Side-chain swaps in a minibinder against an XRE family regulator

The target is an XRE family transcriptional regulator from Pseudomonadota.

Target sequence: METEPHQKTRPPAVAQHPGTLLREQVLPGLHLSISQAARDLGVARQTLHRILAGEAAITPAMAARLEQLCGVSSVFWLRCQNRHDLQRARKELDAVLRHIPLHPLSETIVKKIGAYDGR

Starting binder: MTNREAREAYRLFARIGERSPDLGGLVRLAQNFLRVLPYARKKLAEHEALGGPRSRQAAAEYRLDIADVEEQLPPLAAEILRRERENARRRGQ

Backbone model:
Amino acid sequence: METEPHQKTRPPAVAQHPGTLLREQVLPGLHLSISQAARDLGVARQTLHRILAGEAAITPAMAARLEQLCGVSSVFWLRCQNRHDLQRARKELDAVLRHIPLHPLSETIVKKIGAYDGR
Amino acid sequence: MTNREAREAYRLFARIGERSPDLGGLVRLAQNFLRVLPYARKKLAEHEALGGPRSRQAAAEYRLDIADVEEQLPPLAAEILRRERENARRRGQ
């Protein structure tokens, strides 16, 4: 059952590159210029420009640096990056994926490896 | 570059990205630089108006943001336009 959204913190349906959140929300909210953020993070300014443009991934190392900088969990950054990358990959591979046959994994094995997707 | 020129350049790069998806990464980087300029200029002006040691430090940081754009955007734009002219030639345009 779909419910009407009442909160603006709900994630959008489009999986944006997390660099967009960093550029539009996090750096302005910390009152940090790009140059100061790069210095504080200990990375080259060009690296940060590429991340903010969505042209470089937030790696685990970068996610850890961001957690130290602003307190936003490294897991959050990586989850956003994975969500964006997976959505992009599915769009690009749409025809290829339709031709992959399904071989369902048994529920016993799914439980054994801990692979739950909420279904 | 004025805010109007930046908006025009932004739209030009958007059209190039539509015609030449292989240039999408370069286009997004150029568009991000174009977004930086008006924001950094606004923040610079705000801190220059306030004065004081913290605002002078912040102003210096926003000047670096502007300098990065002024240094990096022109050669990036030239490379995008060069590659788009080559792509258009292959399309017969």

All structures here, and the effect of every swap, are inferred from computer predictions rather than measured.

The starting binder is the first working design. Its L64, on helix 3, rests against target S35. Would switching to the L64F variant improve predicted binding?

Prediction: No, a large setback. F64 only grazes target S35 and R39, suggesting that a rigid ring fits this spot poorly. Leucine stays.

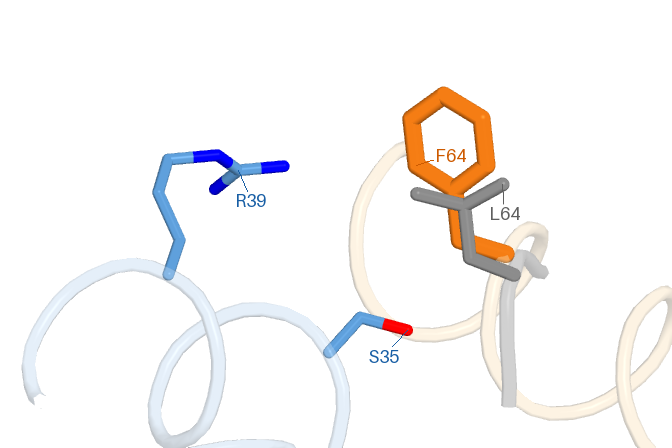
L64F beside target S35 and R39, with the old side chain gray, the new one orange and target residues blue. Throughout, dashed lines are the polar contacts of just the one model drawn; a bond that most other predictions lack is treated as absent in the text.

Binder Y62, also on helix 3, lies against target S33. If we introduce Y62L, does modelled binding go down?

Prediction: Yes, it drops sharply. The variant has no reliable placement on the target. In this sequence, at least, the tyrosine may help seat helix 3, and it is kept.

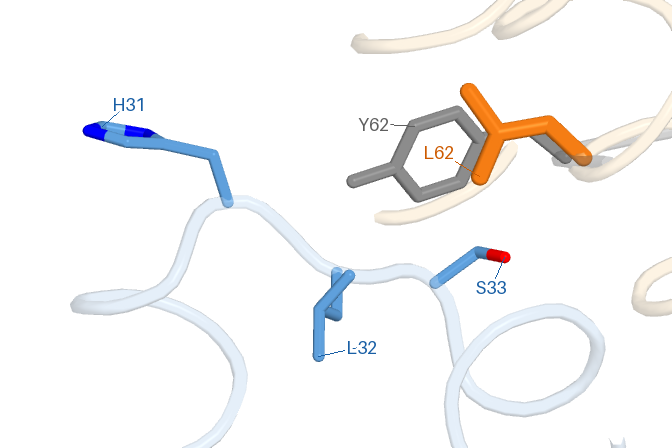
Y62L laid onto the working design's pose, near target H31, L32 and S33.

Next door, binder E61 touches target Q36 and forms a salt bridge with target R39. Does the E61Y/Y62S variant, which also replaces the ring against target S33, lose predicted affinity?

Prediction: Yes, much affinity is lost. No convincing pose emerges. Removing both a charge pair and a packing surface could explain this, though neither swap can be blamed alone. Both are dropped.

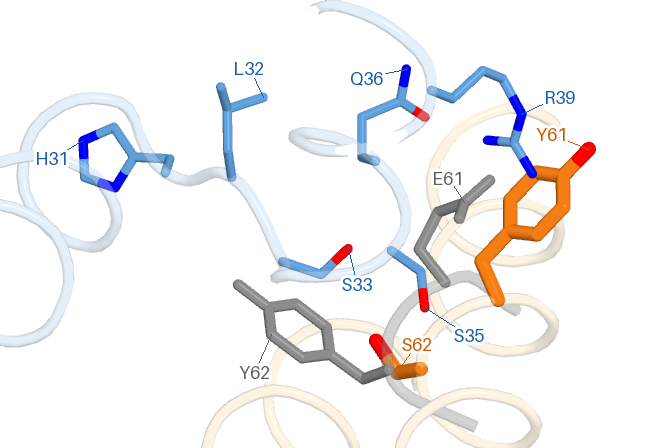
E61Y/Y62S laid onto the working design's pose, near target S33, S35, Q36 and R39.

Binder G25, on helix 2, brushes target E55. On helix 3, D68 makes a salt bridge with target R45 and a hydrogen bond to target H49. Would G25Y/D68V likely compromise the modelled hold?

Prediction: Yes, severely. The binder cannot be placed with confidence. Tyrosine may crowd the space beside E55, or the small, nonpolar valine may serve R45 and H49 poorly. Neither swap is kept.

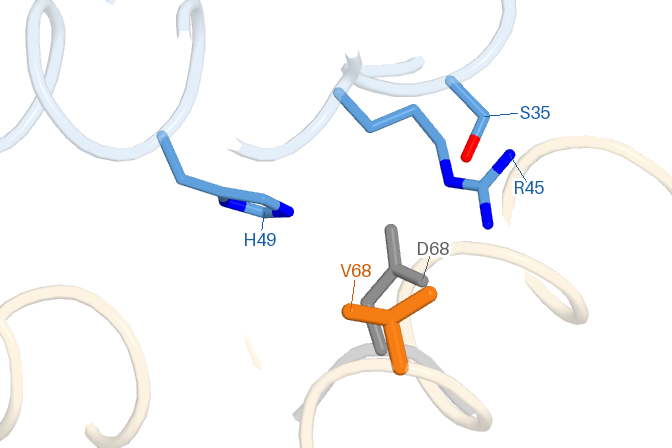
D68V laid onto the working design's pose, near target S35, R45 and H49.

E61D shortens the binder acid that meets target Q36 and R39 by one carbon. Does this variant retain, exceed or fall short of the working design's predicted binding?

Prediction: It far exceeds it. D61 keeps the salt bridge with R39, and its backbone now hydrogen-bonds to target S35. The shorter side chain plausibly lets helix 3 settle closer while preserving the charge pair. E61D joins the working design.

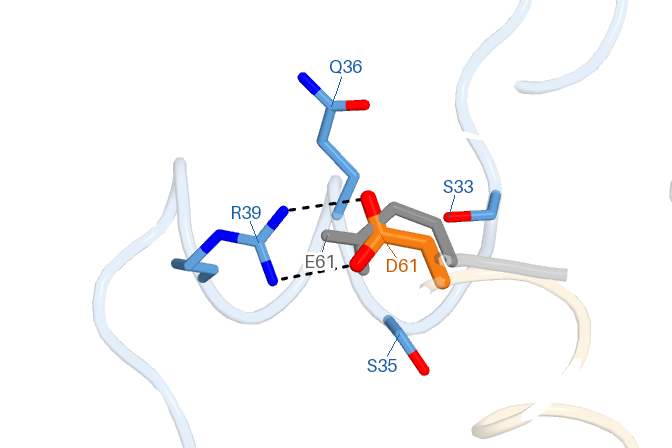
E61D among target S33, S35, Q36 and R39.

On helix 3, binder D65 sits against target I34 and hydrogen-bonds to the backbone of target I34 and S35, as well as the S35 side chain. Would adopting D65L improve predicted binding?

Prediction: No, a major setback. The binder takes a different pose, with L65 against target L78, R79 and N82. A leucine side chain cannot form hydrogen bonds, so the swap probably removes an anchor for the original site. D65 stays.

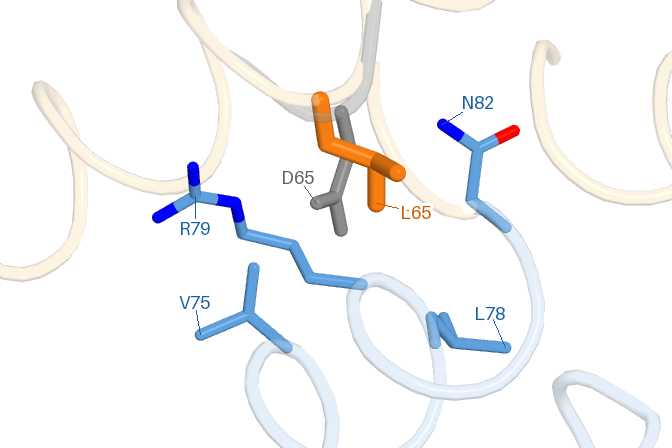
D65L with the earlier binder laid onto the new pose, near target V75, L78, R79 and N82.

Binder F33, on helix 2, leans on target H49, while D61 engages target S35 and R39. If we introduce F33L/D61L, does computed binding go down?

Prediction: Yes, it falls steeply. No dependable pose is found. Losing the acid that faces R39 is a plausible cause, but losing the ring against H49 may also matter. The working design keeps F33 and D61.

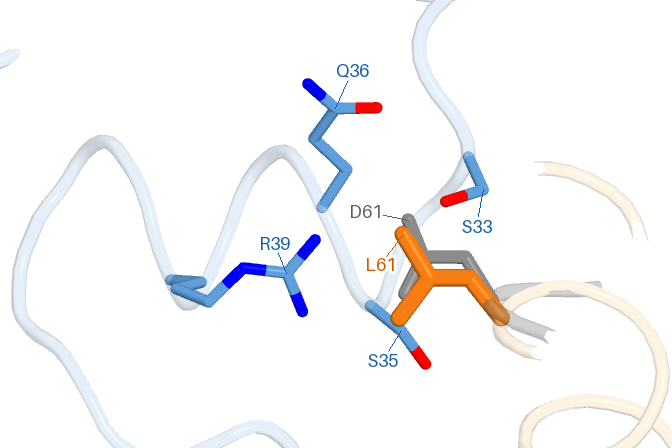
D61L laid onto the working design's pose, near target S33, S35, Q36 and R39.

Binder R28, on helix 2, forms a salt bridge with target E55 but lies near the similarly charged target R88. Does the R28A variant lose predicted affinity?

Prediction: No, affinity is roughly preserved. A28 still touches E55. The attraction and the repulsion vanish together and may about cancel. With no clear gain, R28 remains.

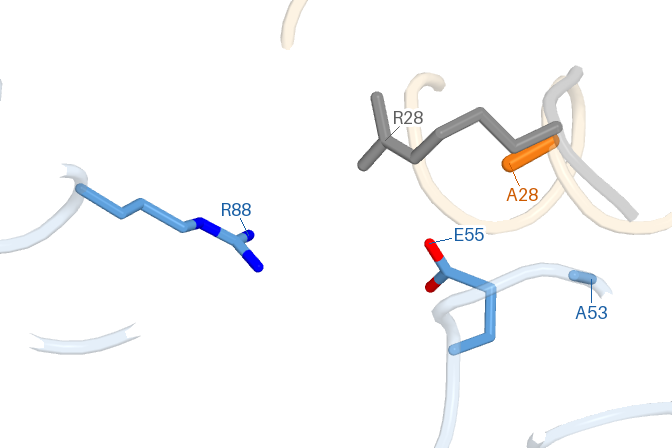
R28A beside target A53, E55 and R88.

Also on helix 2, binder L29 contacts target R50, while N32 hydrogen-bonds to target R23 and rests on target L52 and A53. Would L29M/N32H likely compromise the modelled hold?

Prediction: Unlikely; the hold would probably tighten. M29 reaches target A53 and E55 as well as R50. H32 keeps L52 and A53, trading the bond to R23 for a hydrogen bond and packing with target H49. A flexible chain and a polar ring may cover this patch more fully, though their separate contributions are unknown. Both swaps enter the working design.

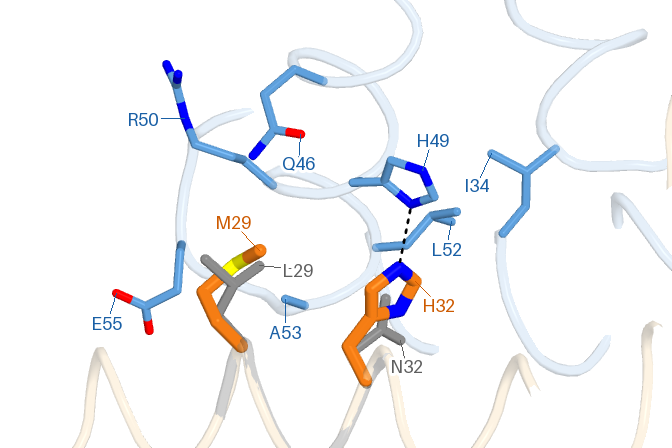
L29M/N32H among target H49, R50, L52, A53 and E55.

R28D reverses the charge of the binder arginine that pairs with target E55 near target R88. Does this variant retain, exceed or fall short of the working design's predicted binding?

Prediction: It retains it. D28 touches E55 despite their like charges, and binder M29 loses contact with target A53. As with alanine, the salt bridge appears dispensable. The swap is not carried forward.

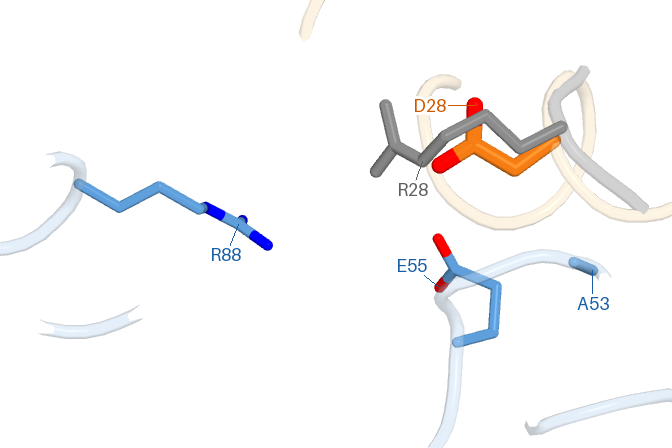
R28D beside target A53, E55 and R88.

L64Q puts a polar amide in place of the binder leucine against target S35. Would moving to this variant improve predicted binding?

Prediction: No, it is a lateral change. Q64 keeps S35 and also reaches target R45. A flexible chain seems to fit where phenylalanine does not, but the extra contact brings no clear benefit, so L64 stays.

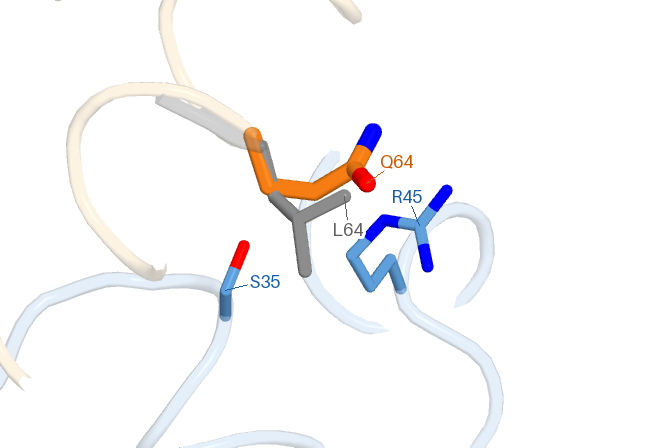
L64Q beside target S35 and R45.

Binder V36, on helix 2, makes a hydrophobic contact with target I34. If we introduce V36I, does modelled binding go down?

Prediction: No, it holds steady. I36 meets the same I34, and its extra carbon apparently finds little more to bury. Valine is kept.

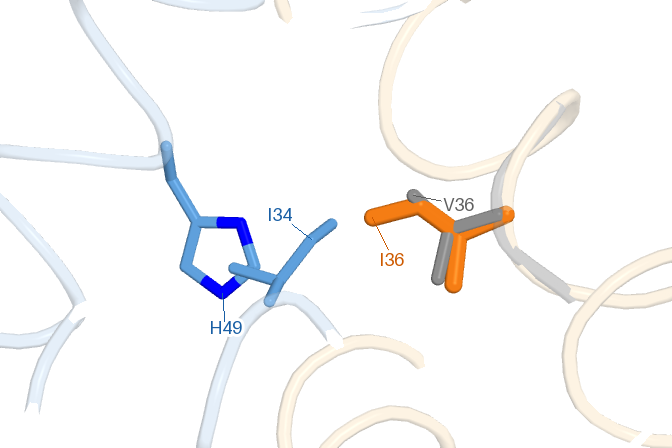
V36I near target I34 and H49.

Binder Y39, on helix 2, skims target P28, and L81, on helix 3, has no consistent target contact. Does the Y39E/L81I variant lose predicted affinity?

Prediction: No, affinity is about the same. Neither new residue steadily touches the target, and binder M29 slips off target A53. Both swapped positions seem peripheral, and the working design is unchanged.

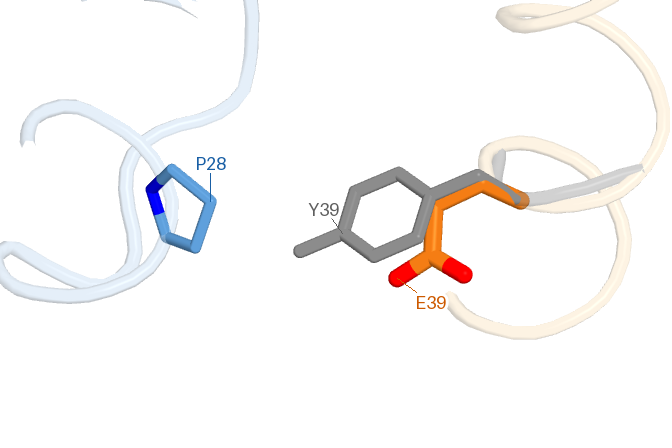
Y39E near target P28.

On helix 2, binder R35 lies against target R23, positive beside positive. Binder D68 pairs with target R45 and hydrogen-bonds to target H49. Would R35Q/D68Y likely compromise the computed hold?

Prediction: Unlikely; the hold probably stays the same. Q35 hydrogen-bonds to R23, and Y68 lies against R45 and H49 without the acid's polar bonds. Elsewhere, binder H32 stops packing against H49, and the hydrogen bonds from binder D61 to target S35 and binder Q72 to target Q46 disappear. Relieved repulsion and ring packing may offset these losses. Neither swap is adopted.

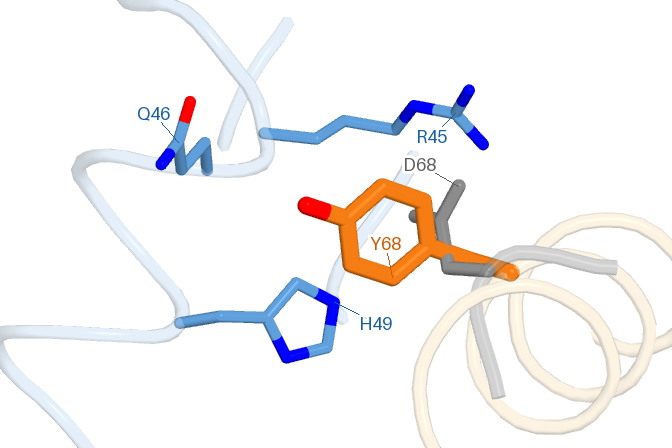
D68Y beside target R45, Q46 and H49.

V36N makes the binder side chain facing target I34 polar. Does this variant retain, exceed or fall short of the working design's predicted binding?

Prediction: It retains it. N36 makes only glancing contact with I34, which suggests that this hydrophobic pairing contributes little. V36 stays.

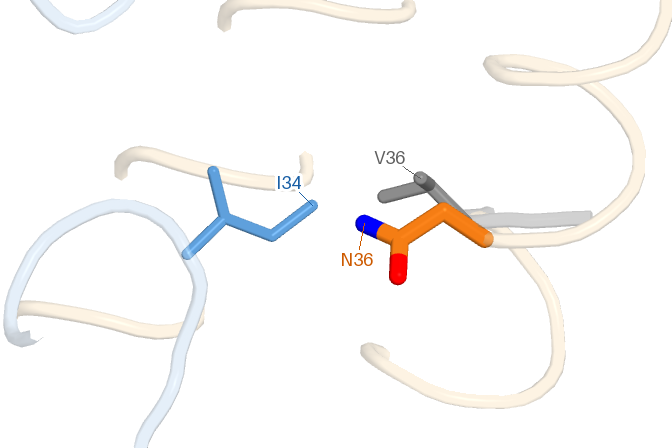
V36N beside target I34.

V36A trims that same valine against target I34 to a methyl group. Would taking this variant improve predicted binding?

Prediction: No, it is a sideways move. A36 scarcely reaches I34. Together with isoleucine and asparagine, it points to a position tolerant of modest changes in size and polarity. Valine again remains.

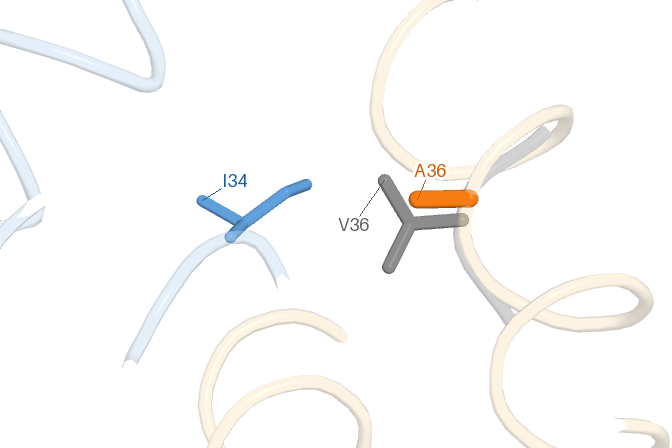
V36A beside target I34.

Binder Y39 has only its light touch on target P28. If we introduce Y39I, does computed binding go down?

Prediction: No, it stays about level. Like glutamate, I39 makes no lasting target contact, so the ring probably adds little. The swap is left out.

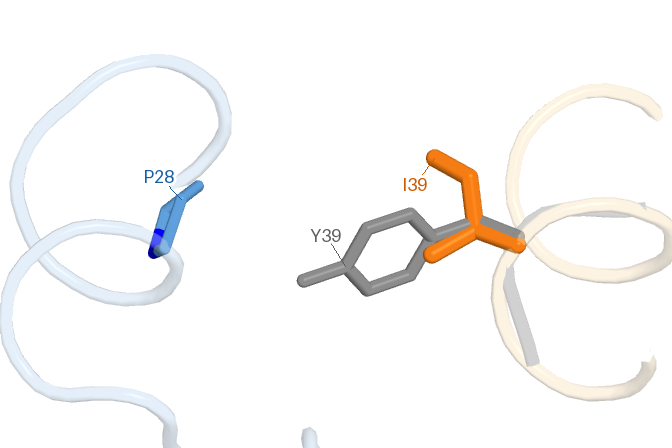
Y39I near target P28.

Binder Y62 still rests on target S33, now in a working design carrying L29M/N32H/E61D. Does the Y62L variant lose predicted affinity in this setting?

Prediction: No, affinity is essentially preserved. L62 takes over the contact with S33. The same swap is very costly in the starting binder, so the contacts gained since may steady the pose enough to make the ring unnecessary. Which of the three swaps allows this is unresolved. Y62 is kept.

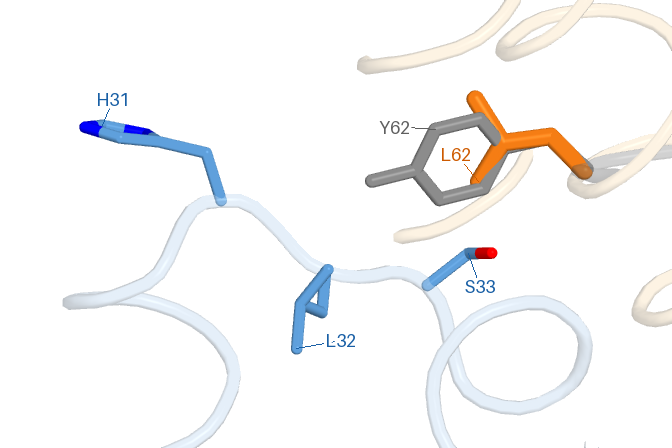
Y62L beside target H31, L32 and S33.

The best design overall is L29M/N32H/E61D, with a confidently modelled interface and far better predicted binding than the start.

Final binder: MTNREAREAYRLFARIGERSPDLGGLVRMAQHFLRVLPYARKKLAEHEALGGPRSRQAAADYRLDIADVEEQLPPLAAEILRRERENARRRGQ

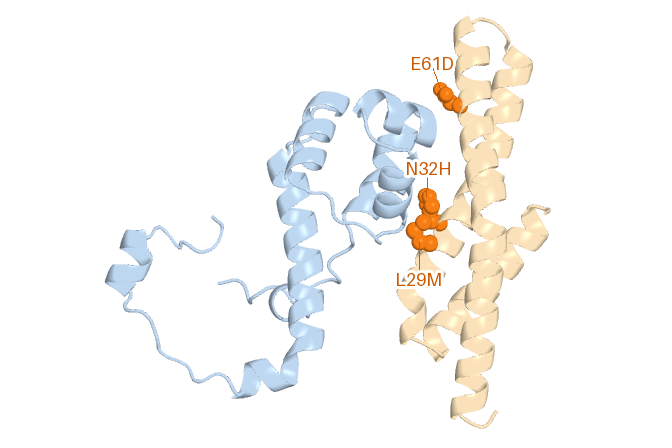
The whole final complex, with the target pale blue, the binder pale orange and the L29M/N32H/E61D side chains as orange spheres.

On binder helix 3, the predictions favor two short acids: D61, which pairs with target R39 while its backbone bonds to target S35, and D65, which bonds to the target backbone at I34 and S35. On helix 2, they favor the combination of a flexible, hydrophobic M29 over target R50, A53 and E55 and a hydrogen-bonding ring, H32, against target H49. Binder F33 and D68 also meet H49, but they change only in paired swaps, so their individual needs are uncertain.

Binder positions 28, 36 and 39 accept every replacement tried, with no predicted gain. Position 64 takes leucine or glutamine, and tyrosine is the safer choice at 62, where leucine is tolerated only in the improved design. The predictions argue against phenylalanine at 64 and leucine at 65. Less directly, because the evidence comes from pairs, they also discourage removing the acid at 61 or combining a bulky 25 with valine at 68.